# Fitting a minibinder to a GUN4 domain protein

How does a small helical protein grip a surface made largely of loops? This site, on a GUN4 domain protein from Cyanophyceae, mixes aromatic rings, charged side chains and backbone groups, and a binder must cover the greasy parts without leaving polar ones buried and unpaired.

Target: MSDMRSPSLDATAATSNDAAIDPPNSSISEAQANQRAILALIEQLGAPKETTQAKAISELAGFGEAAIAPLIDFLLRRRNASITPNYLDGKAYQLLLGSSSPQAIEAIATHFPKGVVTCDPAVSLDLELLQNLLARQDYQAADKLTSQKMCVAAGNGASERGWLYFTDVDQIAPVDLAAIDQLWLVYSENKFGFSMQRKLWLGLNKNWDKLWQKIGWKSDGKFTRYPDGFSWDISAPKGHLPLSNQIRGNKTIKAIFSHRLWQD

Starting binder: SEKRLIDLLTIAIKAFKKAKAAGGKMTNKEGKKLARKELLKNGHSKKDFKTVDQMYNMLVEASKEGYTPDMVPDGIMDVFLKQ

Folding the sequences together gives this model.
């Protein structure tokens, strides 16, 4: 946005000047204020607190093209420092992915073609498509794929059935479950994932009905209608996703929350 | 037994999915007939017809609320495990 017509202005010049009239100084002052705001946000990306970094990423989104290089640098520095990817990386990546900037497109293709998460080599699942769907915020497709990947991880019985039974859950390797959960957390601002659902459940003293209401699976005594009753975007309550095949029952999701992954 | 019920529900779900894939050309009655046929093919007996019909009917009711059959196995199994 470069329209130069605006008032507001630093008529703060102490003397009137009758020479050729420049464009209002407010346009220059706004550009300087914007540049200073961007530089302050770039500094905040290096802050020690995640909440400061998260706020800076969110505010940088409002600066369009000027935010692109800082977000790329943020991701590269964290990877070069071997920092485990988290929701800061996911949000920065999603902003780049949603940009039409040639610089963002090139950086993704060169440095992050498969997203910000590199799964542990011990993970038996191919999670590349799931990461792509979550990065694009296609949470409904990601939810369906999560159910399928959980069946694959549980073994041939669940895979052939096409649904996960609670006795299958122990067959899922901790590294596979952790990888799925990490992807959901990373690309959902920490709002979605089995670990978030489990955290809420524990905080509600393991009360299933309160959990269903808290995460939006139940309202006014009725289970939420699929699919249009659910929220398929980041506005959803914490723990809203993934849905999987546990709606209207609690045995399989209880087995997930009791998995040895969570038992340290 | 839980294994028997899992097998019956798996059969009901497969038959339900086939009926839905037929694009409305297969009635619920025809879908249950398919489930019974598959039940016998898989080594179960006519004693299980009532159970598989009930499971199929529960899938029909869940479908009215928009759920796909793979989303509700826990809720269905709970009914039969509690007796």
């Amino acid at each position: 946005m470069s329209d130069m017509r605006s008032p507001s202005l630093d008529a703060t010049a102490a003397t009137s000047n009758d020479a050729a009239i420049d464009p209002p100084n407010s346009s220059i002052s706004e550009a300087q204020a914007n540049q200073r705001a961007i530089l302050a946000l770039i500094e905040q990306l290096g802050a020690p607190k995640e909440t400061t970094q998260a706020k800076a990423i969110s505010e940088l989104a409002g600066f369009g093209e000027a935010a692109i290089a800082p977000l790329i640098d943020f991701l590269l520095r964290r990877r070069n420092a071997s920092i485990t990817p988290n929701y800061l990386d996911g949000k920065a990546y999603q902003l780049l992915l949603g940009s039409s900037s040639p610089q963002a497109i090139e950086a993704i293709a060169t440095h992050f073609p498969k997203g910000v998460v590199t799964c542990d080599p011990a993970v038996s699942l191919d999670l590349e498509l799931l990461q792509n769907l979550l990065a694009r915020q296609d949470y409904q497709a990601a939810d369906k794929l999560t159910s399928q990947k959980m069946c694959v991880a549980a073994g041939n019985g669940a895979s052939e059935r096409g649904w996960l039974y609670f006795t299958d859950v122990d067959q899922i390797a901790p590294v596979d479950l952790a990888a799925i959960d990490q992807l959901w957390l990373v690309y959902s601002e920490n709002k979605f994932g089995f670990s978030m659902q489990r955290k809420l459940w524990l905080g509600l003293n393991k009360n299933w009905d309160k959990l269903w209401q808290k995460i939006g699976w139940k309202s006014d005594g009725k289970f939420t209608r699929y699919p249009d009753g659910f929220s398929w975007d980041i506005s959803a309550p914490k723990g809203h996703l993934p849905l999987s095949n546990q709606i209207r029952g609690n045995k399989t999701i209880k087995a997930i929350f009791s998995h040895r992954l969570w038992q340290d | 037994s839980e294994k028997r019920l899992i097998d019956l529900l798996t059969i009901a779900i497969k038959a339900f999915k086939k009926a839905k894939a037929a694009g409305g050309k297969m009635t619920n009655k025809e879908g249950k007939k398919l489930a019974r046929k598959e039940l016998l093919k898989n080594g179960h007996s006519k004693k299980d017809f009532k159970t598989v019909d009930q499971m199929y009917n529960m899938l029909v009711e869940a479908s009215k609320e928009g759920y796909t059959p793979d989303m509700v196995p826990d809720g269905i199994m709970d009914v039969f495990l509690k007796q």

All structures and binding outcomes here are computed predictions, and none comes from an assay. Every mutation is in the 83-residue binder, so higher residue numbers belong to the target. Each design is compared with the baseline, the best design so far.

## Asp2, Met6, Met67 and Gly77

Aspartate in place of Glu2, methionine in place of both Ile6 and Tyr67, and glycine in place of Met77 likely make a far looser binder. No reliable pose emerges. In the baseline, Tyr67 lies against the target's Tyr226, Phe230, Ile247 and Arg248, while Ile6 and Met77 cover Tyr165. Losing the ring or putting flexible glycine in a helix could each be costly.

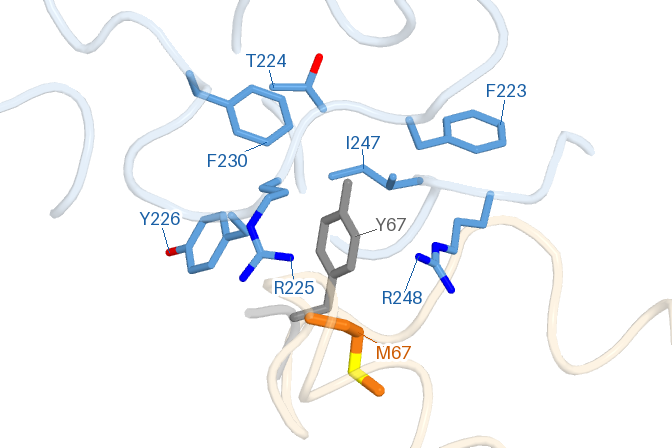
Methionine in place of Tyr67, overlaid on the baseline pose near Tyr226, Phe230 and Ile247, with the old side chain gray, the new orange and target residues blue. These views use one predicted model apiece and draw its polar contacts as dashes; the description keeps to bonds found in a majority of the models.

## Arg14, Leu71, Leu77 and Phe81

With arginine in place of Lys14, leucine in place of both Met71 and Met77, and phenylalanine in place of Leu81, the modelled complex seems more loosely bound. Arg14 gains a hydrogen bond to the Glu160 backbone, but position 71 leaves Tyr226 and position 81 leaves Lys251. The binder shifts, and its Glu65 loses a salt bridge to Arg225. No single mutation can be blamed.

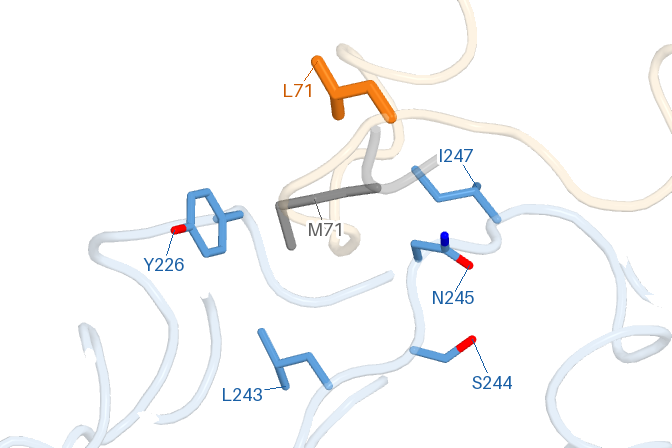
Leucine in place of Met71, with the target's Tyr226 and Ile247.

## Methionine in place of Leu81

Methionine in place of Leu81 produces essentially unaltered predicted binding. Leucine rests against Lys251, whereas methionine only grazes it and Tyr165. That hydrophobic contact apparently contributes little, and the starting binder remains the baseline.

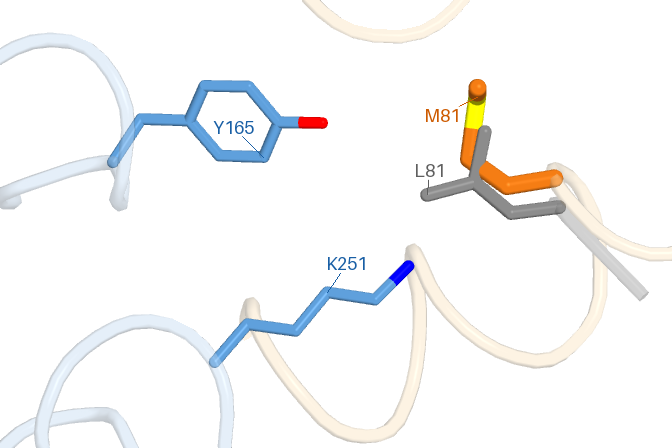
Methionine in place of Leu81, with the target's Tyr165 and Lys251.

## Threonine in place of Pro73

Predicted affinity increases with threonine in place of Pro73. Both residues sit against Trp163 from helix 4, but threonine adds a hydrogen bond to Asn245, and the binder's Thr10 now bonds to Trp163. A side chain with both a methyl and a hydroxyl seems suited to this half-polar spot. This becomes the baseline.

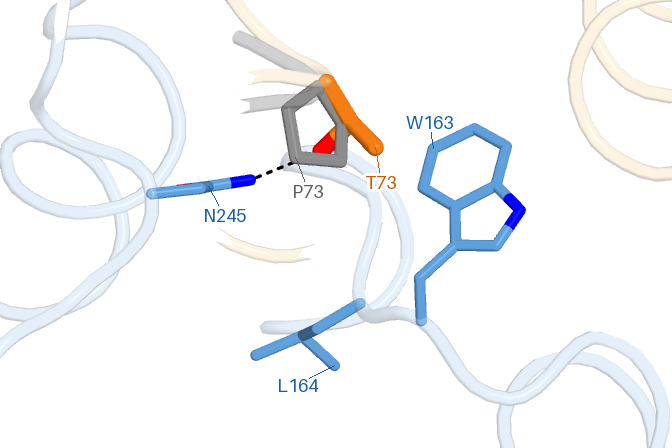
Threonine in place of Pro73, with the target's Trp163 and Asn245.

## Met6, Phe10, Val66 and Ile77

The binder takes methionine in place of Ile6, phenylalanine in place of Thr10, valine in place of Gly66 and isoleucine in place of Met77, and the computed outcome is a steep decline. The complex cannot be placed with confidence. Phenylalanine cannot supply Thr10's hydrogen bond, and valine may strain a loop built around glycine, but these effects are not separable.

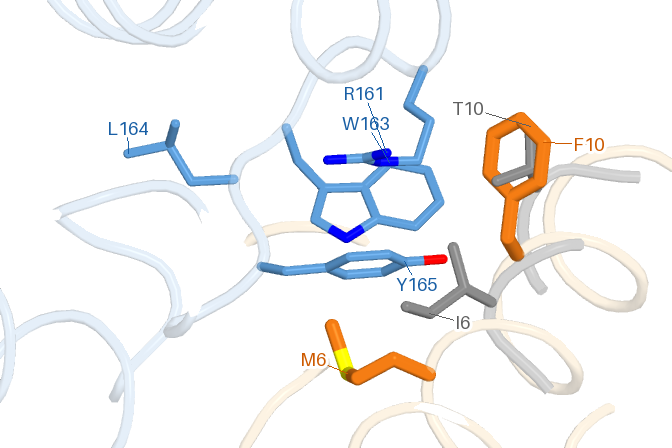
Methionine in place of Ile6 and phenylalanine in place of Thr10, with the target's Arg161, Trp163 and Tyr165.

## Glycine in place of Thr73

Glycine in place of Thr73 likely makes the binder much looser. Without a side chain, this position hardly reaches Trp163 or Asn245. Ile6 and Thr10 also let go of Trp163, suggesting that residue 73 helps seat helix 1 on the indole ring.

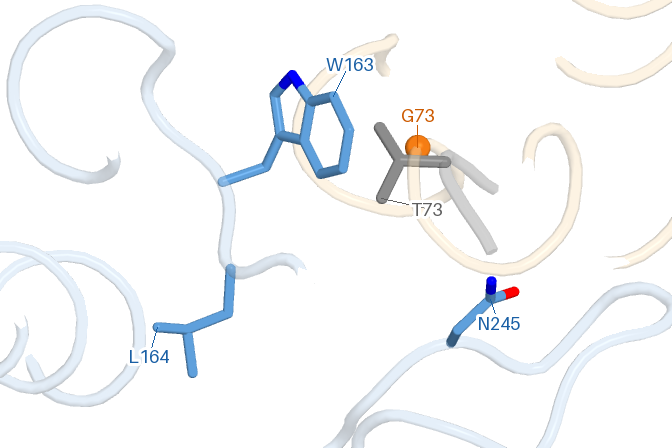
Glycine in place of Thr73, with the target's Trp163 and Asn245.

## Phenylalanine in place of Asp70

With phenylalanine in place of Asp70, the predicted complex seems more tightly bound. The aspartate in helix 4 only skims the target, while the ring settles against Ser147 and Ser244. It probably buries surface that a short, water-loving carboxylate leaves open. Phe70 joins Thr73 in the baseline.

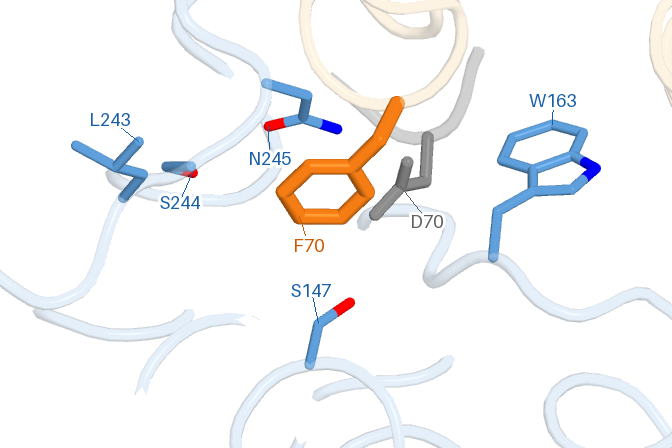
Phenylalanine in place of Asp70, with the target's Ser147, Leu243 and Ser244.

## Tyr44, Ser68, Asp70 and Pro73

Tyrosine in place of His44, serine in place of Thr68, aspartate in place of Phe70 and proline in place of Thr73 produce much weaker predicted binding. Position 44 stays clear of the target and position 68 still touches Tyr226. The other mutations undo both earlier gains, removing the ring's packing and threonine's bond to Asn245, which plausibly explains the drop.

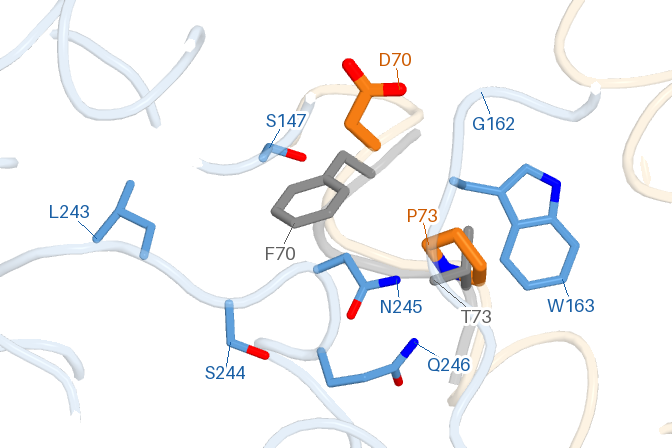
Proline in place of Thr73 and aspartate in place of Phe70, with the target's Ser147, Trp163, Ser244 and Asn245.

## Val2, Asp57, Gln65 and Glu81

Predicted affinity increases with valine in place of Glu2, aspartate in place of Asn57, glutamine in place of Glu65 and glutamate in place of Leu81. Val2 still touches Tyr165 but gives up a hydrogen bond to it. Glu81, in helix 4, now bonds to that tyrosine and forms a salt bridge with Lys251. Gln65 keeps the backbone bond to Arg225, and position 57 stays out of the interface. Glu81 is an attractive explanation, though it is never tested alone. All four mutations carry forward.

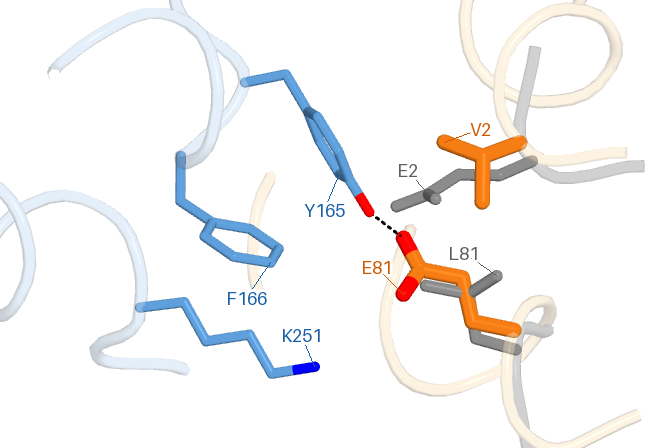
Valine in place of Glu2 and glutamate in place of Leu81, with the target's Tyr165 and Lys251.

## Arginine in place of Leu9

Helix 1 receives arginine in place of Leu9, and the predicted outcome is a sharp decline. No dependable pose remains. Leucine lies against Trp163, and a long, charged side chain probably fits poorly into that hydrophobic contact.

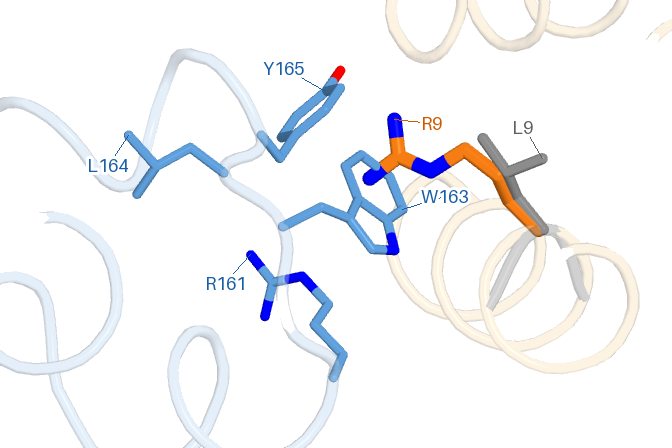
Arginine in place of Leu9, overlaid on the baseline pose beside the target's Arg161 and Trp163.

## Asn65, Trp67, Thr75 and Ala77

Asparagine in place of Gln65, tryptophan in place of Tyr67, threonine in place of Gly75 and alanine in place of Met77 likely make a far looser binder. Its placement is uncertain. In the baseline, Tyr67 bonds to the Phe223 backbone and Met77 spans Trp163 and Tyr165. Tryptophan lacks the hydroxyl and alanine the reach, so either might contribute.

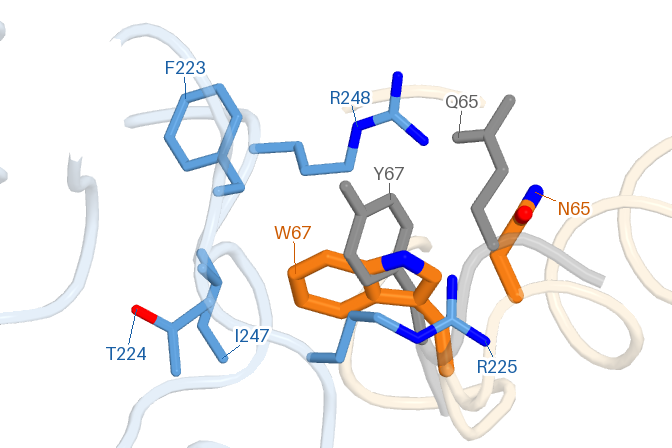
Tryptophan in place of Tyr67 and asparagine in place of Gln65, with the target's Phe223, Arg225 and Ile247.

## Leu66, Glu67, Ser70 and Asn73

With leucine in place of Gly66, glutamate in place of Tyr67, serine in place of Phe70 and asparagine in place of Thr73, the modelled complex seems far more loosely bound. There is no trustworthy pose to inspect. The rings that cover Phe223, Ile247 and Leu243 both become polar side chains, a plausible cause, although the other mutations may matter too.

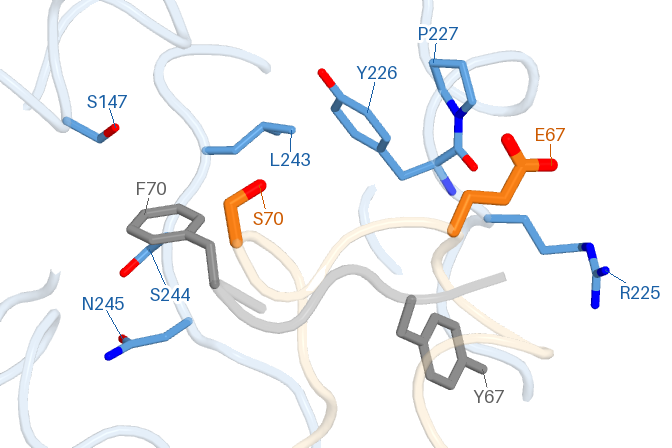
Glutamate in place of Tyr67 and serine in place of Phe70, overlaid on the baseline pose near the target's Ser147, Tyr226 and Leu243.

## Phenylalanine in place of Met77

Phenylalanine in place of Met77 produces much weaker predicted binding. Methionine lies across Trp163 and Tyr165, but the ring meets Phe166 and Lys251 instead. Helix 1 changes partners too, with Ile6 leaving Arg161 and Trp163 for Thr167. The rigid ring apparently cannot fit where methionine bends.

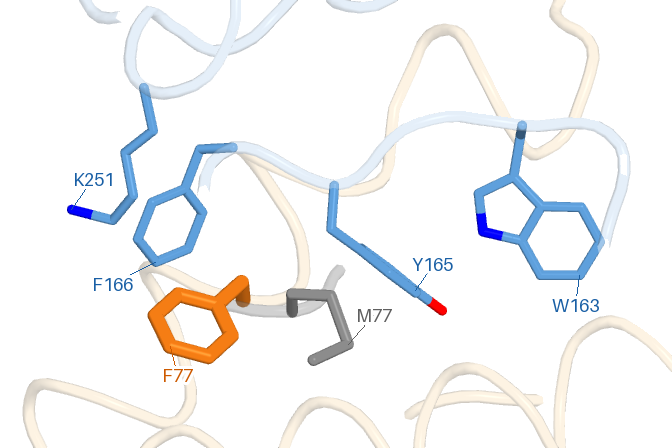
Phenylalanine in place of Met77, with the target's Trp163, Tyr165, Phe166 and Lys251.

## Glu14, Arg64, Gly65 and Phe78

Predicted affinity decreases steeply with glutamate in place of Lys14, arginine in place of Lys64, glycine in place of Gln65 and phenylalanine in place of Asp78. No convincing pose is found. Phenylalanine cannot keep Asp78's salt bridge to Lys251, and Glu14 could repel the target's Glu160, but neither effect is isolated.

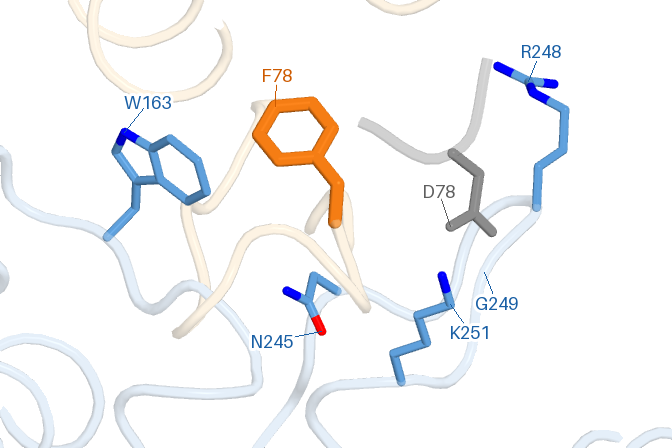
Phenylalanine in place of Asp78, overlaid on the baseline pose near the target's Arg248 and Lys251.

## What this target wants

The best design carries Val2, Asp57, Gln65, Phe70, Thr73 and Glu81. It has a confidently modelled interface and is predicted to bind far better than the starting binder.

Final binder: SVKRLIDLLTIAIKAFKKAKAAGGKMTNKEGKKLARKELLKNGHSKKDFKTVDQMYDMLVEASKQGYTPFMVTDGIMDVFEKQ

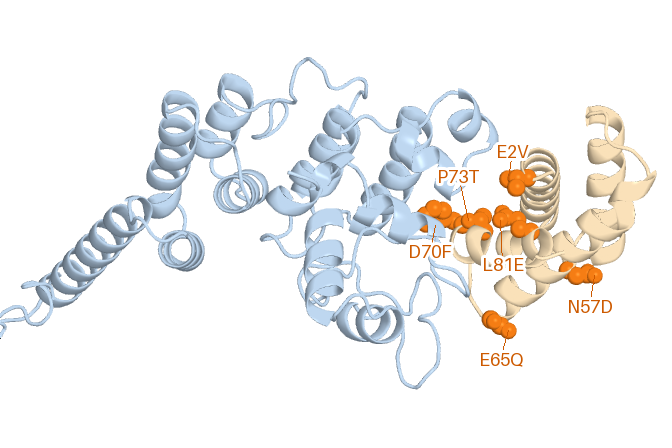
The final complex, with the target pale blue, the binder pale orange and the mutated side chains as orange spheres.

The predictions favor aliphatic side chains around the target's Trp163 and Tyr165, supplied by the binder's Ile6, Leu9 and flexible Met77. Beside them, Thr73 both packs and bonds to Asn245, and an aromatic ring at position 70 covers Ser147, Leu243 and Ser244. These choices at 9, 70, 73 and 77 rest on single mutations.

With less direct evidence, the predictions favor keeping Gly66, Tyr67 and Met71 against the target's loops around Tyr226 and Ile247. They also favor carboxylates along helix 4: Asp74 for hydrogen bonds to Asn245, Thr252 and the Lys251 backbone, and Asp78 and Glu81 for salt bridges to Lys251. They argue against arginine at 9, glycine at 73 and phenylalanine at 77, all at positions that otherwise press on Trp163.